# Designing a minibinder against a DUF5615 protein

An exposed β-strand poses a double chemical problem: its backbone offers hydrogen bonds that water already satisfies, while its side chains mix charged and oily groups that call for different partners. Our target, a DUF5615 domain-containing protein from Methylobacterium, presents such a site, and we approach it with a 70-residue minibinder.

Here is the target: MKLVVDMNLSIAWIDALERRGFTAAHWSTIGPQDATDEAIMEWARANGAIVLTRDLDFGAALTRNALIAPSVIQLRCGRVELERHLALVTRVLSEHGGPLEIGAIITIEDERVRVRILDPNPIS

Here is the starting binder: QKKVLSDEKNRVRWDIEILFPKTGETAYFTLIANPKTKEAIVESESGTMSAKEIREAIEKDAADFGLILQ

Folding the sequences together gives this model.
Amino acid sequence: MKLVVDMNLSIAWIDALERRGFTAAHWSTIGPQDATDEAIMEWARANGAIVLTRDLDFGAALTRNALIAPSVIQLRCGRVELERHLALVTRVLSEHGGPLEIGAIITIEDERVRVRILDPNPIS
Amino acid sequence: QKKVLSDEKNRVRWDIEILFPKTGETAYFTLIANPKTKEAIVESESGTMSAKEIREAIEKDAADFGLILQ
């Protein structure tokens, strides 16, 4: 699995993820620093990457447009502590790899993990 | 008890799972939503969490993604 880390997380996340065996790149090494969320999502979709971010805008855009990709992991924890949250992110990647490959929004909060499956069963 | 969305033609179904790693508690719910109108209804809900906690989780999910619960 491949991750793109949003501008709202530090570049320190890259080394941390790679030490755990995941391929990751920080957006600052891929495209313009002022890129829109839509541009980041388009790149992630084209490259099969999961977006790691601290805000809800990616999930909201996926919902607003009924999109199934890219998968997004949203860190909605109060105070980010790299090693603790790294352990949660890597656990999510291992336990929810199937949904993340198909399309999912996973929101990691202080005491819970919320998984939304994006691959819909259309009703009609 | 199923509610009906005002625009039934552009509906999608989303399955949501909530996990509390420290306690092992879970909640599961399904939303039927129209992404254009933002209207959503709860199709089902279950889990080991209390009914109050499940309802609060559904309301937070709707707020986070800009959905209007019916």

All structures and outcomes are computed predictions, and none has been confirmed by experiment. We compare each mutant with the parent sequence, meaning the best design so far.

## 1. F65K

We begin on the binder's helix, where F65 rests against target G59, T63, I105 and R116. With lysine here, predicted affinity falls sharply, and we keep the parent sequence. The mutant cannot be placed reliably, probably because a positive charge suits neither the nonpolar surface nor the neighboring arginine.

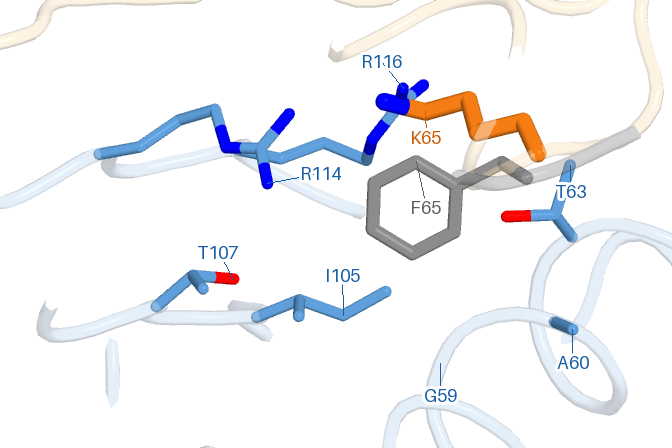
F65K laid onto the earlier pose, with the old side chain gray, the new one orange, and target residues including T63, I105 and R116 blue. Here and below, any dashes link polar atoms that lie close in one sampled model; the description keeps to bonds found in a majority of the models.

## 2. D64R

Next door, binder D64 touches target L56 and forms a salt bridge with R114, close to the like charge of E109. Arginine is expected to reduce affinity greatly, so aspartate stays. No dependable complex emerges; the reversed charge plausibly repels the target's arginines.

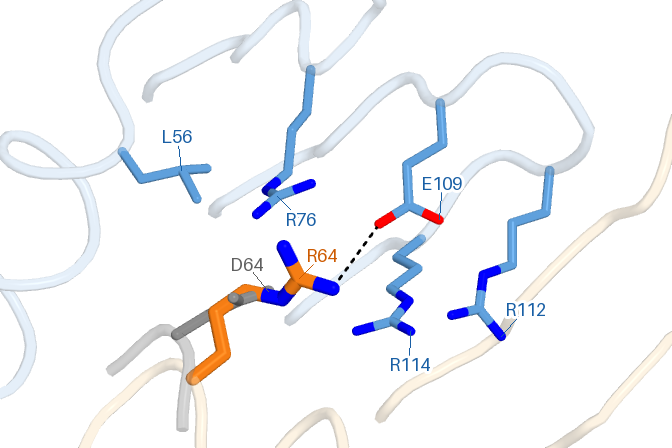
D64R with target L56, R76, E109, R112 and R114.

## 3. D15L

On the binder's first strand, D15 shares a backbone hydrogen bond with target I117. Leucine outperforms it in silico and enters the parent sequence. The hydrogen bond remains, and the side chain now lies against I117, suggesting that nonpolar contact reinforces the strand pairing.

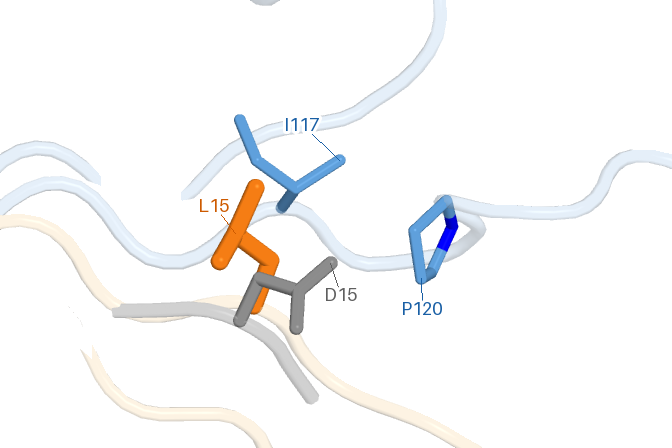
D15L beside target I117 and P120.

## 4. K60E and D61T

Two helix residues change together. Binder K60 sits near the like charges of target R112 and R114, while D61 forms salt bridges with R114 and R116. Predicted affinity holds about level, and neither substitution is kept. E60 now pairs with target R112, and T61 merely touches R114. A new attraction may offset the lost ones, though we cannot separate the effects.

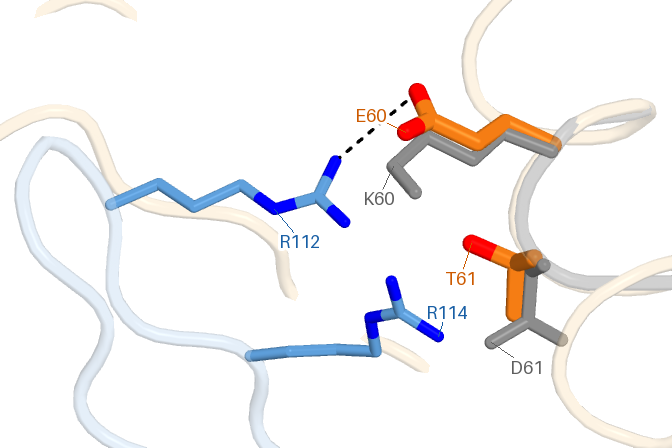
K60E and D61T near target R112 and R114, with the old binder laid onto the new pose.

## 5. L19M

Binder L19 pairs its backbone with target V113. Methionine leaves the modelled interface about as good as before, so leucine remains. The new side chain reaches target H96 and V113 with the hydrogen bond intact, but this added contact brings no evident benefit.

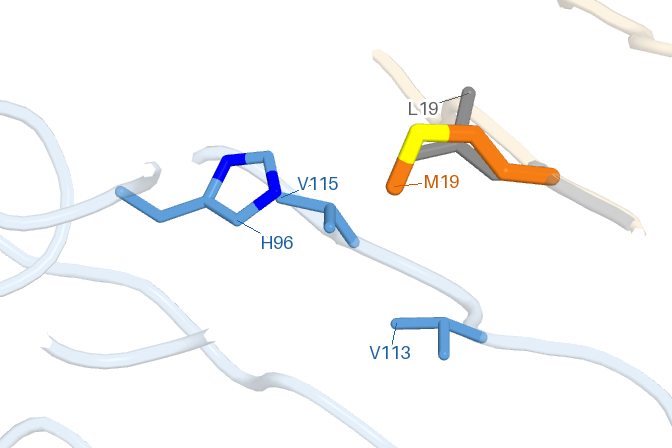
L19M with target H96, V113 and V115.

## 6. I18V

Strand residue I18 of the binder leans against target R112 and R114. Trimming it to valine is predicted to improve binding, and we carry V18 forward. Valine touches the same arginines, so the contacts do not explain the gain.

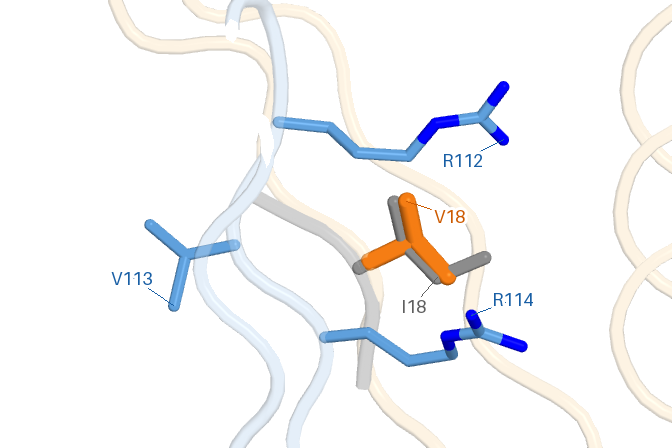
I18V alongside target R112, V113 and R114.

## 7. D61A

Now binder D61, the partner of target R114 and R116, changes alone. The modelled interface deteriorates, and the parent sequence stands. Alanine only grazes R114, and other contacts shift, with binder K60 losing its salt bridge to target E109. The likely cost is removing a negative charge with nothing to replace it.

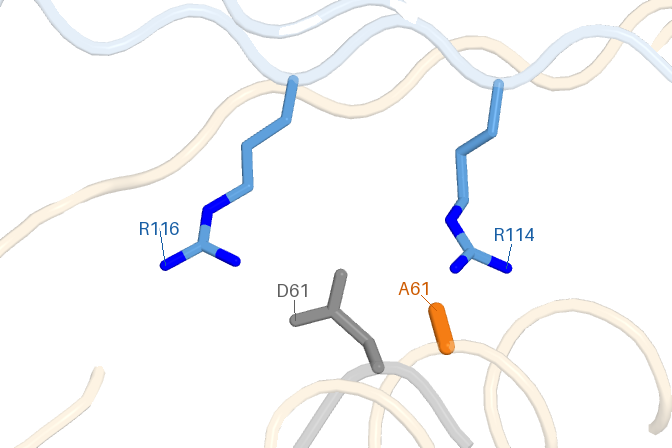
D61A facing target R114 and R116.

## 8. L15R and E17M

Binder L15 and E17 make backbone hydrogen bonds with target I117 and V115, respectively, and L15 also nestles against I117. This mutant roughly matches the parent sequence in silico and is set aside. Both hydrogen bonds survive; R15 gives up the side-chain contact with I117 while M17 gains one with V115, perhaps an even trade.

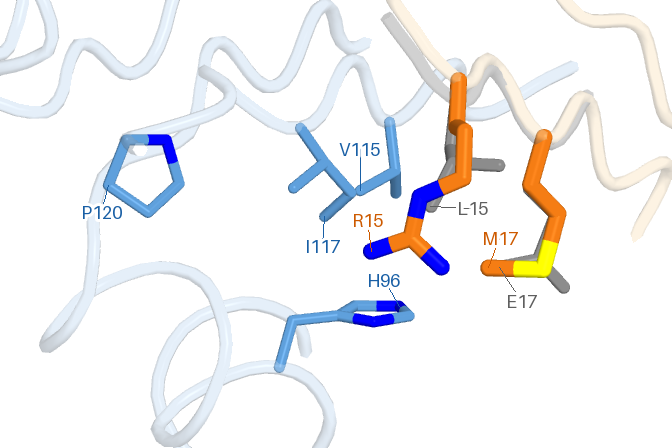
L15R and E17M with target H96, V115, I117 and P120.

## 9. D61Q

Glutamine replaces the binder aspartate that bridges target R114 and R116. Predicted affinity falls steeply, so we retain D61. There is no trustworthy pose to inspect, but an uncharged amide cannot form those salt bridges, and its extra length may also fit poorly.

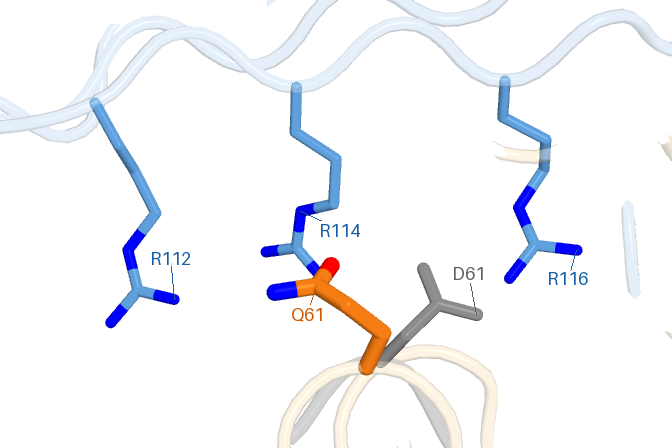
D61Q laid onto the earlier pose, near target R112, R114 and R116.

## 10. F65L

In the current parent sequence, F65 contacts target G59, A60, T63, I105 and R116. Leucine is expected to leave affinity essentially unchanged and is not adopted here. L65 only brushes R116, while along the strand binder V12 meets target L118, W14 meets I117, and R13 gains a backbone hydrogen bond with D119. These gains may balance the lost ring contacts.

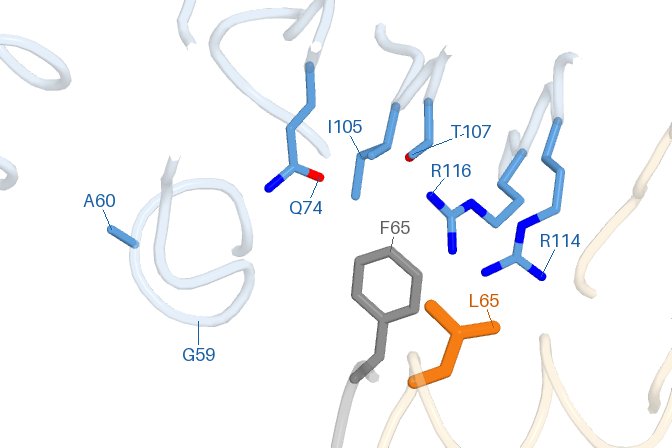
F65L among target G59, A60, I105 and R116.

## 11. R13K and D61H

Binder R13 lightly touches target I117 and N121, while D61 engages R114 and R116. Together, these substitutions are predicted to impair binding severely, and both are dropped. The binder's placement becomes uncertain. Losing the aspartate seems the likelier cause, since lysine preserves the charge at position 13, but neither change is tested alone.

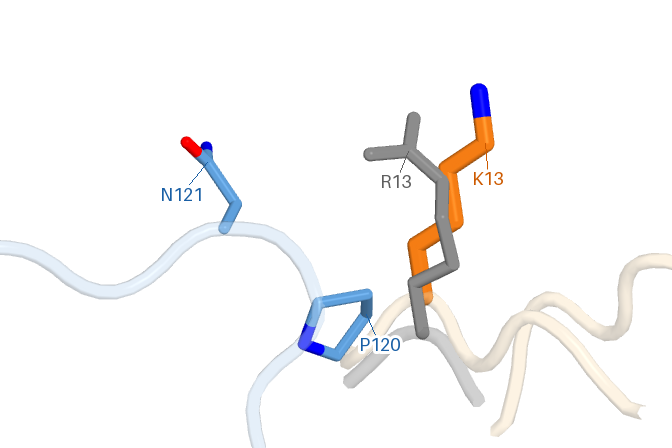
R13K laid onto the earlier pose, beside target P120 and N121.

## 12. D64E

Binder D64, which touches target L56 and pairs with R114, grows by one methylene group. Predicted affinity scarcely moves, and aspartate stays. Glutamate bridges both R76 and R114 of the target, though binder K60 loses its bridge to E109. Apparently either acid can serve here.

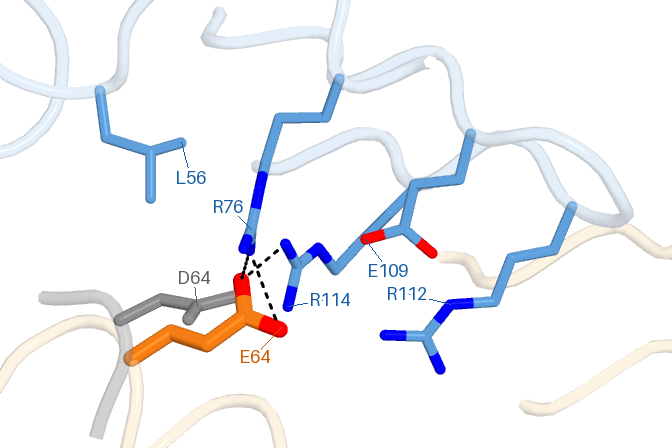
D64E with target L56, R76, E109 and R114.

## 13. F65Q

Glutamine takes the place of the binder's aromatic ring against target G59, A60, T63, I105 and R116. The mutant underperforms in silico by a wide margin and is discarded. Q65 hydrogen-bonds to T63 and still touches R116, but loses the other contacts. Taken with lysine and leucine, this suggests that the position favors a nonpolar side chain.

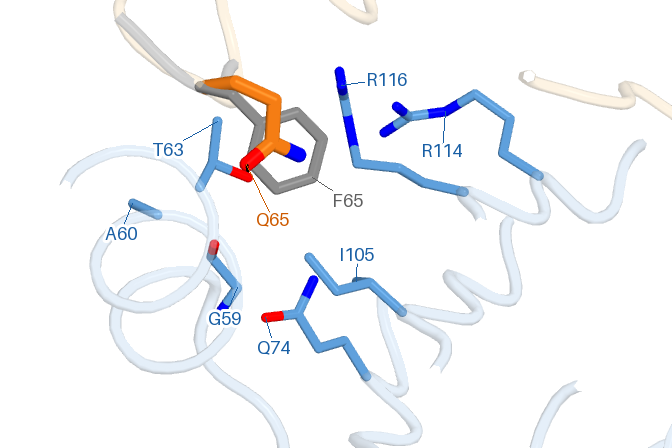
F65Q among target G59, A60, T63, I105 and R116.

## 14. F20D and D61N

Binder F20 lies against target E111 and R112, and D61 supplies the salt bridges to R114 and R116. With both replaced, the modelled interface deteriorates drastically, leaving the parent sequence in place. No convincing arrangement is found. Asparagine removes a charge and D20 could repel target E111, so either or both may be responsible.

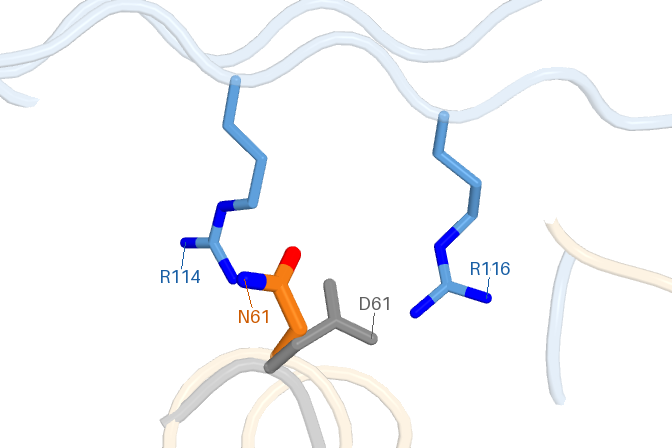
D61N laid onto the earlier pose, facing target R114 and R116.

## 15. D64S

We return to binder D64, beside target L56 and R114. Serine is expected to reduce affinity, so we keep the acid. S64 makes only glancing contact with R114, and binder I16 and K60 also lose contacts. Alongside the glutamate and arginine results, this points to negative charge as the useful property.

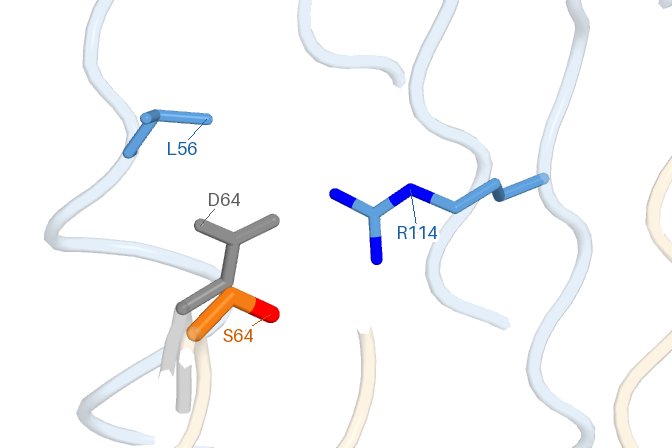
D64S near target L56 and R114.

## 16. P21L and F65L

Binder P21, in the loop after the first strand, just reaches target E111 and R112; F65 occupies the patch around target T63 and I105. Predicted affinity rises with leucine at both positions, and we keep the pair.

The pose shifts. L21 contacts target L88, E111, R112 and V113 and makes a backbone hydrogen bond with E111. L65 only skims R116, and the strand contacts gained with F65L alone reappear. Since that substitution was neutral by itself, P21L probably drives the gain, possibly in concert with it. Unlike proline, leucine has a backbone NH that can extend strand pairing.

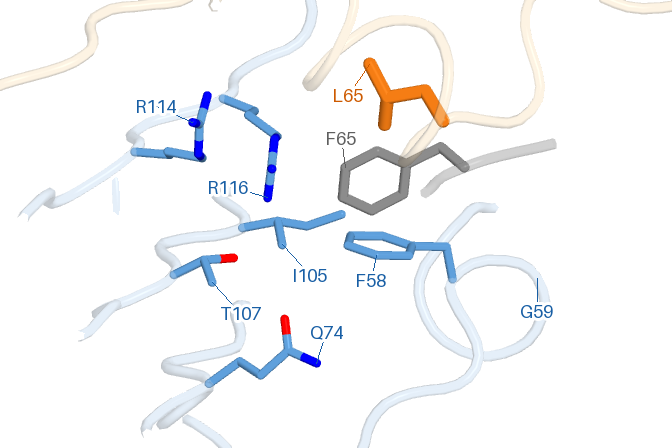
F65L with target F58, G59, I105, R114 and R116.

## What this target asks of a binder

The best design overall carries D15L, I18V, P21L and F65L. It far outperforms the start in silico, and its interface is predicted with confidence.

Here is its sequence: QKKVLSDEKNRVRWLIEVLFLKTGETAYFTLIANPKTKEAIVESESGTMSAKEIREAIEKDAADLGLILQ

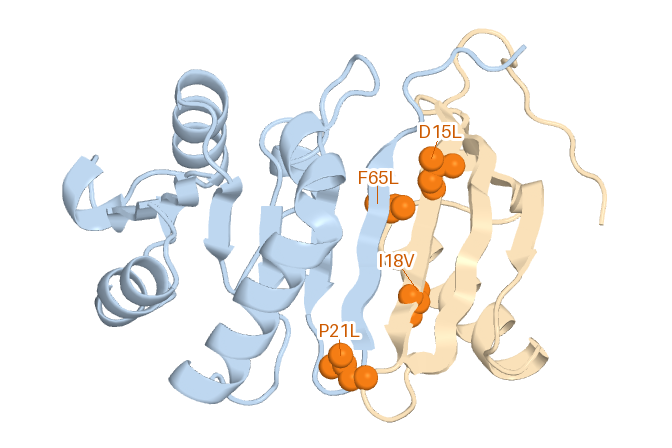
The whole final complex, with the target pale blue, the binder pale orange, and side chains that differ from the start as orange spheres.

The predictions favor a binder strand whose backbone at positions 13, 15, 17, 19 and 21 pairs with target D119, I117, V115, V113 and E111. Nonpolar side chains accompany that pairing: leucine at 15 and 21 and valine at 18, with W14 and F20 also lying against the target.

On the binder's helix, they favor aspartate at 61 and an acid at 64, facing target R76, R114 and R116. Position 65 does best with a hydrophobic residue, either phenylalanine or leucine.

They argue against lysine or glutamine at 65, proline at 21, a positive charge at 64, and removing either helix acid without a compensating charge nearby.